# A nanobody against a DUF2442 domain protein

The target was a DUF2442 domain-containing protein from an unclassified Lacihabitans, possibly a single domain of it: MLKINKIINIEPFQITGIFNDGQIKKLDIFPIIQNHIHHKGVKNLLNESVFNNAQLGVFGEIFWSKIVESNDNHLMDYDISPEYFYNNGENVDS

The starting binder was a 114-residue nanobody: QVQLVESGGGLVQAGGSLRLSCAASGSISSDGVMGWYRQAPGKQRELVAAITGTDFPLYADSVKGRFTLSRDNAKNTVYLQMNSLKPEDTAVYYCNVFTSNEYWGQGTQVTVSS

Predicted starting complex, target first:
């Protein structure tokens, strides 16, 4: 089961994580933000103070707490699965 | 309240350049994100470029290397320099400011002929 064990670094719109298989991946989050820009609340990720609050979830995902809205106007988390991060991140040596 | 006034659109041949300006009236918080969206006929409005409160620029892949966003904080103005224009850049370009609220300009037409 693929999981992010630790967030190593958070840069402007990029996150580096180490996985449970020992691989280190760096993911550019901006394309994800752009592709979902119409989803209510996703623009909040363009605010660096919000972006920098990325957290590691108990299932090894990356998430931001309560930054998006459901259709019922309830605040919800925005997350990125460890599988997506692994498959779309670039390998980092070291 | 913030009001946005765009200028600089027009008709240009492919390979040409245009510079868009967006002047904001009123106060924008230091964490405000300013930028440009565009909407071509029959398409959804898409983010083209944004500049964050720390002056970090972001560009859509389709415009990277051709477009440059800059901000003049003294004039409360952002600029979009558009070089090497292609017919697929034809759209209405909208200035956007995103803080706790969201503000839009009226749009300026950019038309790139082949």
């Amino acid at each position: 089961m693929l999981k992010i064990n630790k967030i190593i670094n958070i840069e402007p719109f990029q996150i580096t994580g180490i996985f449970n298989d020992g691989q280190i991946k760096k993911l550019d989050i901006f394309p994800i933000i752009q592709n979902h820009i119409h989803h209510k609340g996703v623009k909040n990720l363009l605010n660096e103070s919000v972006f920098n609050n990325a957290q590691l979830g108990v299932f090894g995902e990356i998430f931001w707490s309560k930054i998006v809205e459901s259709n019922d106007n309830h605040l919800m988390d925005y997350d990125i699965s460890p599988e997506y991060f692994y498959n779309n991140g670039e390998n980092v040596d070291s | 309240q913030v009001q946005l006034v765009e200028s600089g659109g027009g008709l240009v041949q492919a390979g040409g350049s245009l510079r868009l300006s967006c002047a904001a009236s009123g106060s924008i918080s230091s964490d405000g994100v300013m930028g440009w969206y565009r909407q071509a006929p029959g398409k959804q409005r898409e983010l083209v470029a944004a500049i964050t409160g720390t002056d970090f620029p972001l560009y859509a892949d389709s415009v990277k290397g051709r477009f440059t966003l800059s901000r003049d904080n003294a004039k409360n103005t952002v600029y979009l320099q558009m070089n090497s224009l292609k017919p697929e850049d034809t759209a209405v370009y909208y200035c956007n400011v995103f803080t706790s609220n969201e503000y839009w300009g009226q749009g300026t037409q950019v038309t790139v002929s082949s």

The site spanned target loop residues P12, F13, I37, H38 and N47 and helical residues F30, Q34, K43, N44, L46 and E48. It offered nonpolar surface alongside charged and amide groups, and the nanobody met it with its framework and all three CDR loops.

Every structure and every effect on binding here was computed rather than measured. Numbering is sequential along each chain, not by an antibody scheme. All substitutions were in the binder and were made on the incumbent, the best design so far.

## Design 1

The substitutions were T to W at position 52, F to Y at 56, L to M at 58 and Y to G at 59. T52 had touched target F13 and hydrogen-bonded to E48. F56 lay against target P12 and F13, L58 against F13 and F30, and Y59 grazed F30.

In simulations, the variant was predicted to bind far less favorably than the starting design. No reliable pose emerged. Tryptophan may have been too bulky to replace threonine, though any of the substitutions could have contributed.

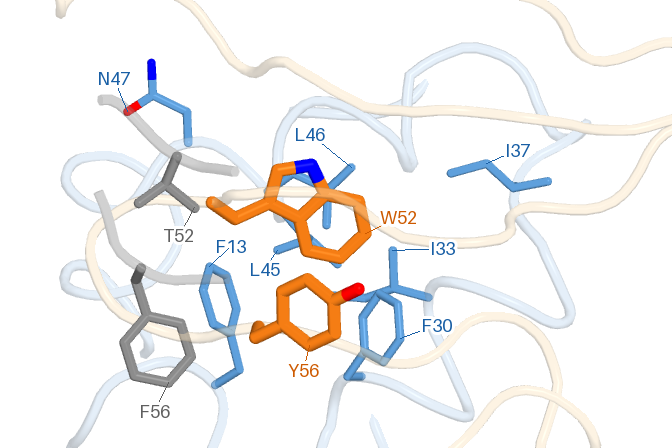
T52W and F56Y laid onto the earlier pose near target F13, F30 and L46, with old side chains gray, new ones orange and target residues blue. Throughout, dashed lines are the polar contacts of just the one model drawn; the text follows the consensus of the predictions, so the two can differ.

## Design 2

This design changed T to N at position 54 and F to Y at 98. T54 had touched and hydrogen-bonded to target E48, while F98 rested on target K43 and N44.

Swapped into the incumbent, the pair boosted predicted binding, and both were kept. N54 still touched E48 but lacked the hydrogen bond. Y98 preserved the ring's packing and added a hydrogen bond to target N44. Its hydroxyl was a plausible source of the gain, although neither substitution was tested alone.

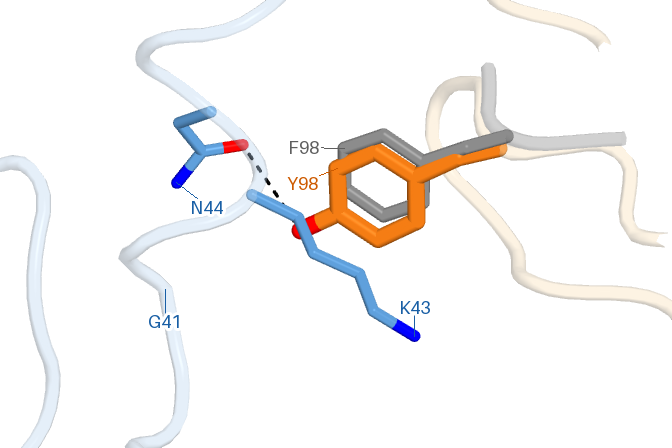
F98Y beside target G41, K43 and N44.

## Design 3

Next came N to D at position 54, L to I at 58 and Y to F at 59. N54 had contacted target E48, L58 had met F13 and F30, and Y59 had brushed F30.

The verdict was a probable large impairment, with no dependable pose. Aspartate may have been repelled by the similarly charged target E48.

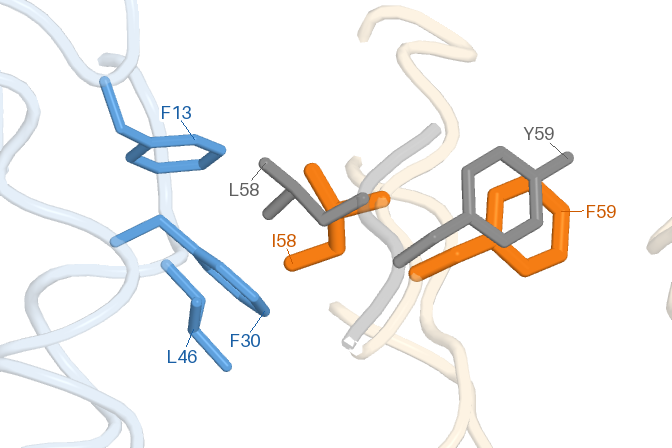
L58I and Y59F near target F13, F30 and L46.

## Design 4

Here D went to N at position 31, V to A at 33, N to Y at 54 and Y to D at 59. D31 had hydrogen-bonded to target N47, V33 had touched L46, N54 had touched E48, and Y59 had skimmed F30.

The modelled variant bound much less favorably than the incumbent and could not be placed with confidence. Alanine may have given up nonpolar packing, but the four effects were inseparable.

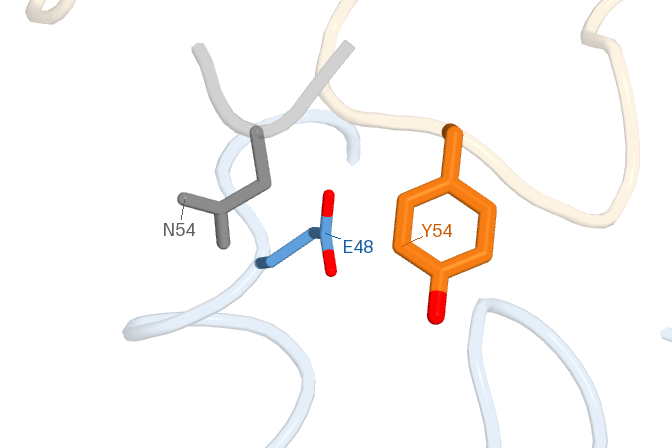
N54Y laid onto the earlier pose beside target E48.

## Design 5

The substitutions were T to I at position 52, N to S at 54, D to G at 55 and Y to F at 98. T52 and Y98 had hydrogen-bonded to target E48 and N44, respectively. N54 touched E48, and D55 had no lasting contact.

Together they sharply impaired predicted binding, leaving the pose uncertain. Isoleucine and phenylalanine each removed a hydroxyl, which may have cost both hydrogen bonds.

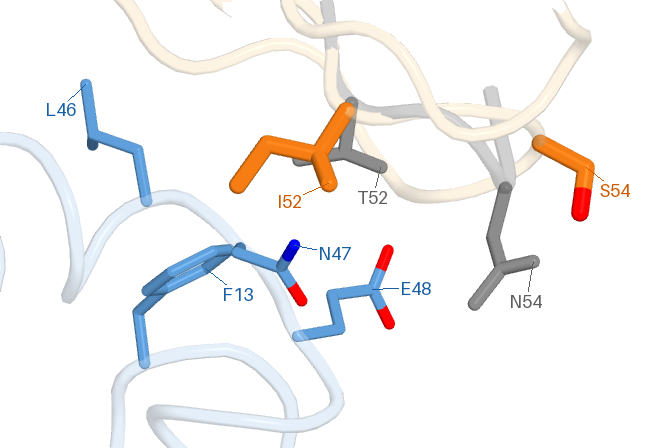
T52I and N54S laid onto the earlier pose near target F13, L46, N47 and E48.

## Design 6

This design changed N to R at position 54, next to target E48, and F to L at 56, which had covered target P12 and F13.

A large impairment was predicted, and no trustworthy pose was found. Arginine might have been expected to pair with E48, but complementary charge did not ensure a gain. Its length, or the loss of the ring at 56, may have mattered more.

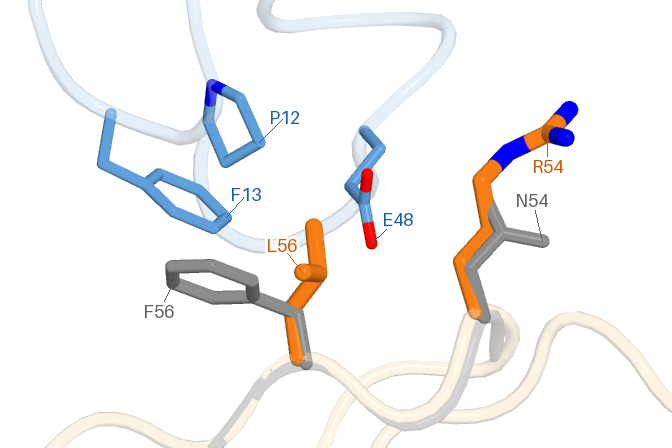
N54R and F56L laid onto the earlier pose near target P12, F13 and E48.

## Design 7

Here N went to S at position 54 and L to P at 58. The old residues had touched target E48 and the F13 and F30 rings, respectively.

In simulations, the variant was predicted to bind far less favorably. S54 made a backbone hydrogen bond to target E48, and P58 still met both rings, but binder F56 lost target P12 and F13. Proline restricts the backbone and may have distorted CDR2.

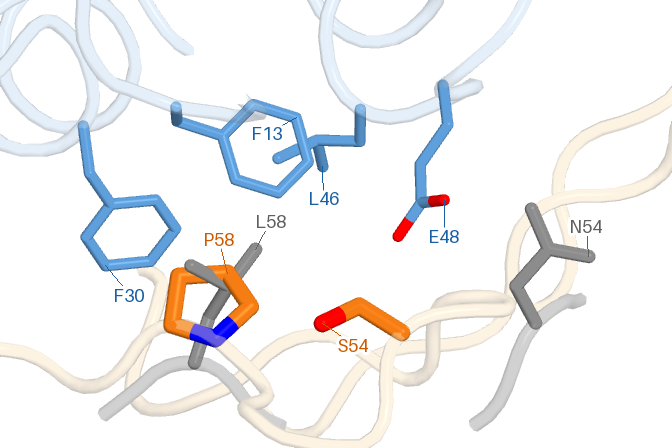
L58P and N54S near target F13, F30, L46 and E48.

## Design 8

The substitutions were V to M at position 33, N to K at 54, L to Y at 58 and Y to E at 98. The old residues had contacted, in order, target L46, E48, F13 with F30, and K43 with N44.

This set severely impaired computed binding and gave no credible pose. Three side chains grew while position 98 lost its ring, so crowding and lost packing were both possible.

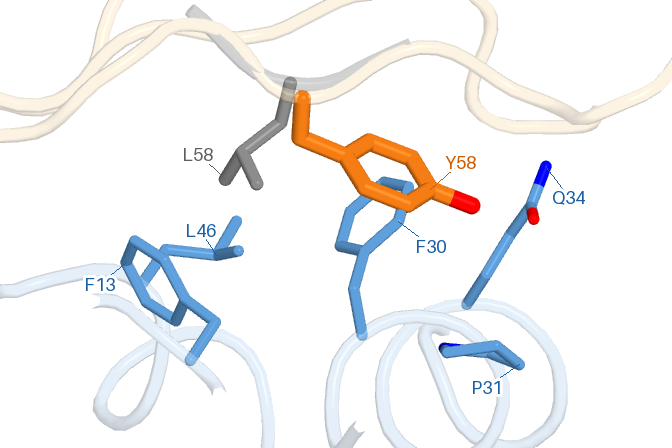
L58Y laid onto the earlier pose near target F13, F30, Q34 and L46.

## Design 9

This design combined N to S at position 54, L to P at 58, Y to F at 98 and E to D at 102. N54 had touched target E48, L58 had met F13 and F30, Y98 had hydrogen-bonded to N44, and E102 had formed a salt bridge with K43.

The result was a probable large impairment. D102 kept the salt bridge, but F98 lost the bond to target N44. As in design 7, binder F56 left target P12 and F13, casting suspicion on the shared S54 and P58.

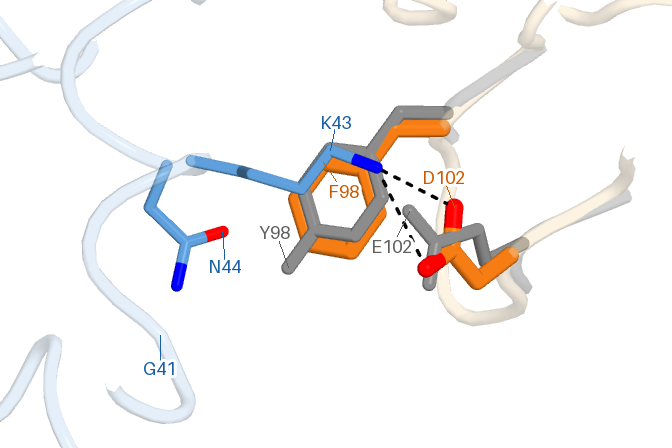
Y98F and E102D beside target G41, K43 and N44.

## Design 10

Next came T to A at position 52, L to R at 58 and Y to Q at 98. T52 had met target F13 and E48, L58 had met F13 and F30, and Y98 had met K43 and N44.

The modelled variant bound much less favorably, without a settled pose. Placing a charge against the target's rings, or trimming packing at 52 and 98, could have been responsible.

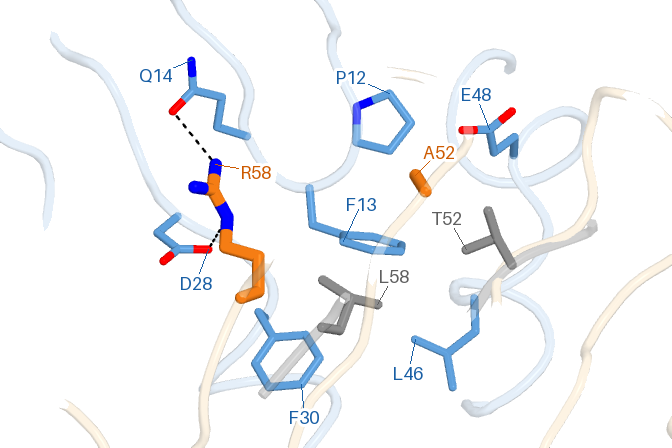
L58R and T52A near target F13, D28, F30 and E48.

## Design 11

The substitutions were G to S at position 53, L to N at 58, T to S at 99 and E to D at 102. G53 and T99 had no persistent contacts. L58 lay on target F13 and F30, and E102 paired with K43.

Swapped in, they boosted predicted binding, and all four were carried forward. The pose shifted. S53 hydrogen-bonded to target E48 through both backbone and side chain, and S99 made a backbone hydrogen bond to target N47. N58 still met both rings, and D102 retained the salt bridge.

Binder V33 moved from target L46 to F13 and E48, while binder D31 lost its bond to N47. The new hydrogen bonds plausibly outweighed such losses, but no substitution could be credited alone.

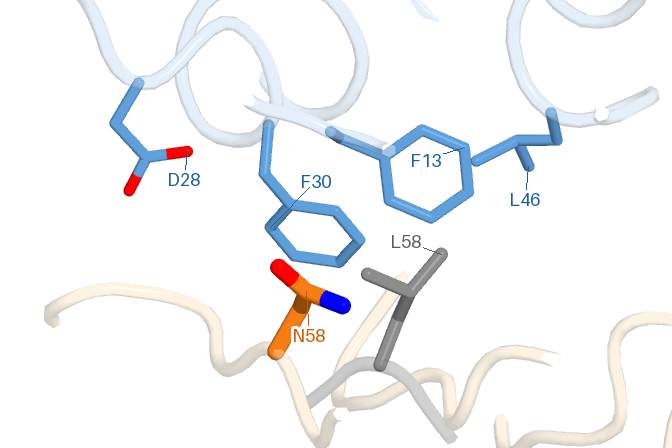
L58N near target F13, D28, F30 and L46.

## Design 12

Here D went to Y at position 31, T to M at 52, F to N at 56 and D to E at 102. D31 had grazed target E48 and S49, and F56 had grazed P12 and Q14. T52 now rested on target P12 and F13, and D102 paired with K43.

A large impairment was the prediction. Y31 and N56 made no stable contacts, and E102 kept the salt bridge. M52 extended to target L46, N47 and E48, but binder S53 lost its backbone bond to E48. Methionine may have gained contacts by displacing more useful ones.

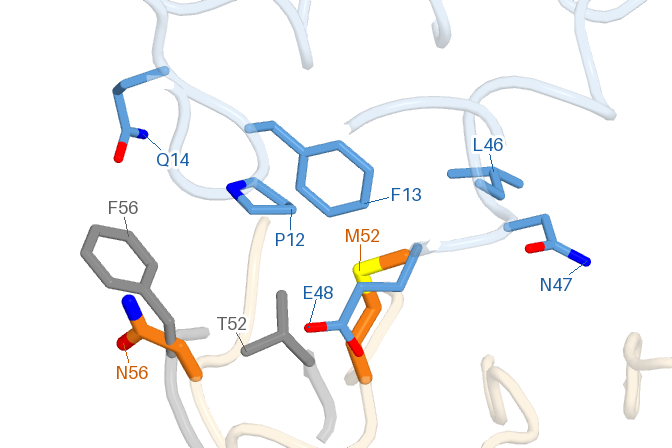
T52M and F56N near target P12, F13, L46 and E48.

## Design 13

This design changed G to A at position 32, F to V at 56 and S to D at 100. The old residues had only brushed the target, at E48, P12 with Q14, and N47, respectively.

In simulations, the variant was predicted to bind more favorably, and it became the incumbent. All three new residues remained marginal, with V56 just reaching target P12. The contacts did not explain the gain.

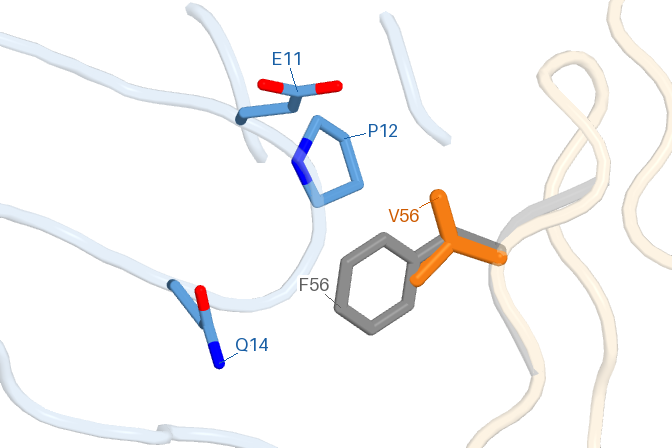
F56V near target E11, P12 and Q14.

## Design 14

The substitutions were Y to D at position 59, which had skimmed target F30, and N to R at 96, which had hydrogen-bonded to target K43.

The pair greatly impaired predicted binding, and no firm pose emerged. Arginine beside K43 would have brought positive charges together, though D59 also appeared in design 4 and remained a suspect.

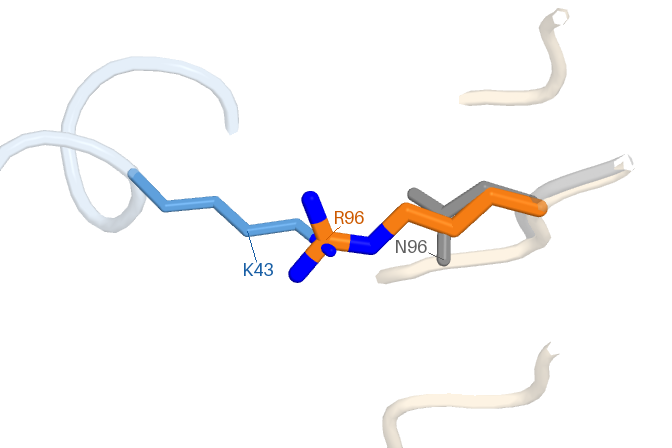
N96R laid onto the earlier pose beside target K43.

## Design 15

Next came N to D at position 54, Y to W at 98 and D to Y at 102. N54 no longer had a regular contact. Y98 lay across target K43, N44, L46 and N47, hydrogen-bonding to N44, and D102 paired with K43.

This was a probable large impairment, with an unresolved pose. Tyrosine could not replace the salt bridge, and tryptophan may have fitted poorly.

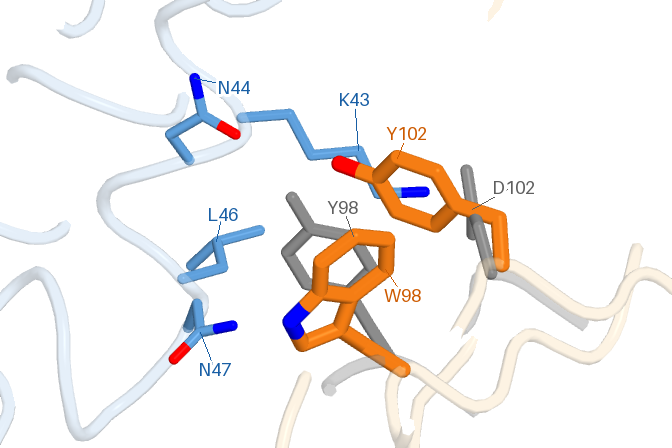
Y98W and D102Y laid onto the earlier pose near target K43, N44, L46 and N47.

## Design 16

Here A went to S at position 50, N to E at 58 and D to I at 100. A50 and N58 had both touched target F30, N58 also met F13, and D100 grazed N47.

The modelled variant bound far less favorably and had no convincing pose. Adding a hydroxyl and a charge against the target's rings may have been costly.

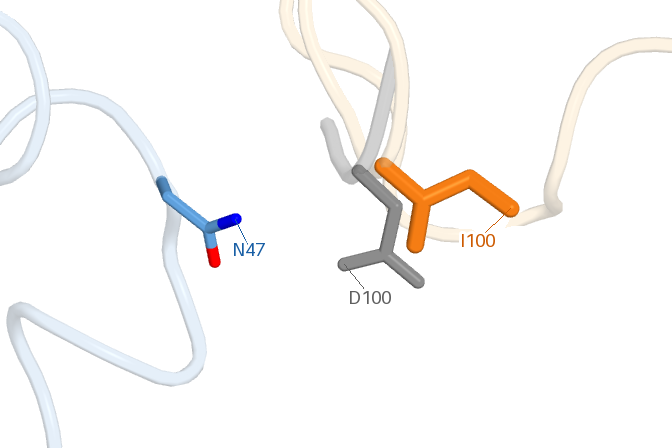
D100I laid onto the earlier pose beside target N47.

## Design 17

This design changed N to P at position 58, against target F13 and F30, and Y to F at 98, which had spanned target K43, N44, L46 and N47.

The substitutions strongly impaired computed binding. P58 kept both rings, but binder A50 lost target F30, and V33 slid back to L46. F98 touched only K43 and N44, without the hydrogen bond. Backbone strain and the missing hydroxyl may both have contributed.

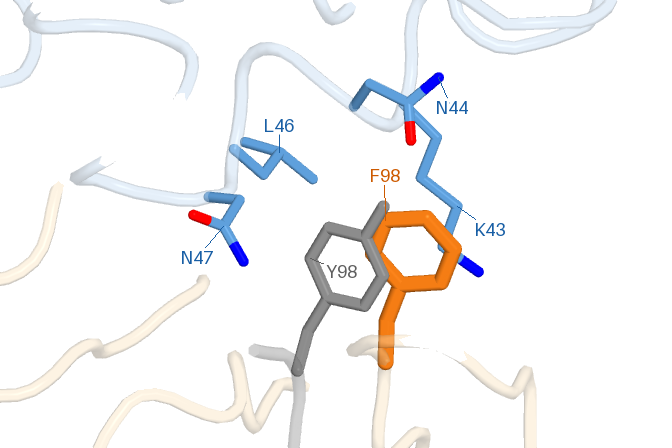
Y98F beside target K43, N44, L46 and N47.

## What the predictions favored

Design 13 was the best overall, with a confidently modelled interface and far better predicted binding than the start. It carried the substitutions from designs 2, 11 and 13: QVQLVESGGGLVQAGGSLRLSCAASGSISSDAVMGWYRQAPGKQRELVAAITSNDVPNYADSVKGRFTLSRDNAKNTVYLQMNSLKPEDTAVYYCNVYSDNDYWGQGTQVTVSS

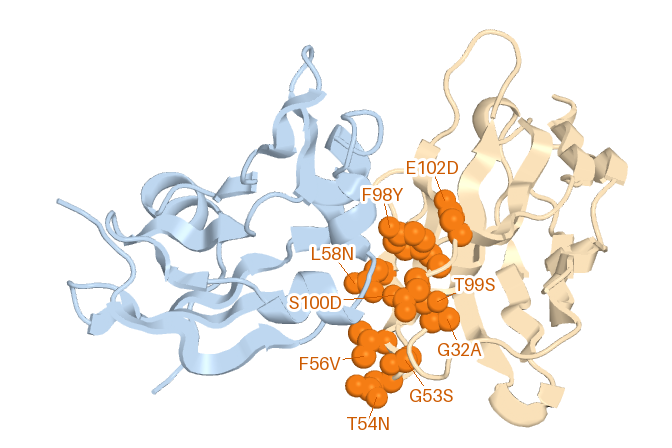
The final complex, with the target pale blue, the binder pale orange and side chains that differ from the start as orange spheres.

Against the target's nonpolar patch of P12, F13 and F30, the predictions favored compact, uncharged side chains: binder V33, A50, T52 and N58. Binder framework residues R45 and L47 added backbone hydrogen bonds to target H38 and Q34, but were never varied.

At the polar groups, they favored serine at 53 for target E48 and a backbone bond from S99 to target N47. Tyrosine at 98 supplied a ring for packing and a hydroxyl for target N44. Target K43 was served by asparagine at 96 and an acid at 102.

Because substitutions always came in groups, the cautions are inferences. The predictions went against designs with proline, a large ring or a charge at 58, a positive charge at 96, or no acid at 102. They also disfavored every design that replaced T52, Y59 or Y98.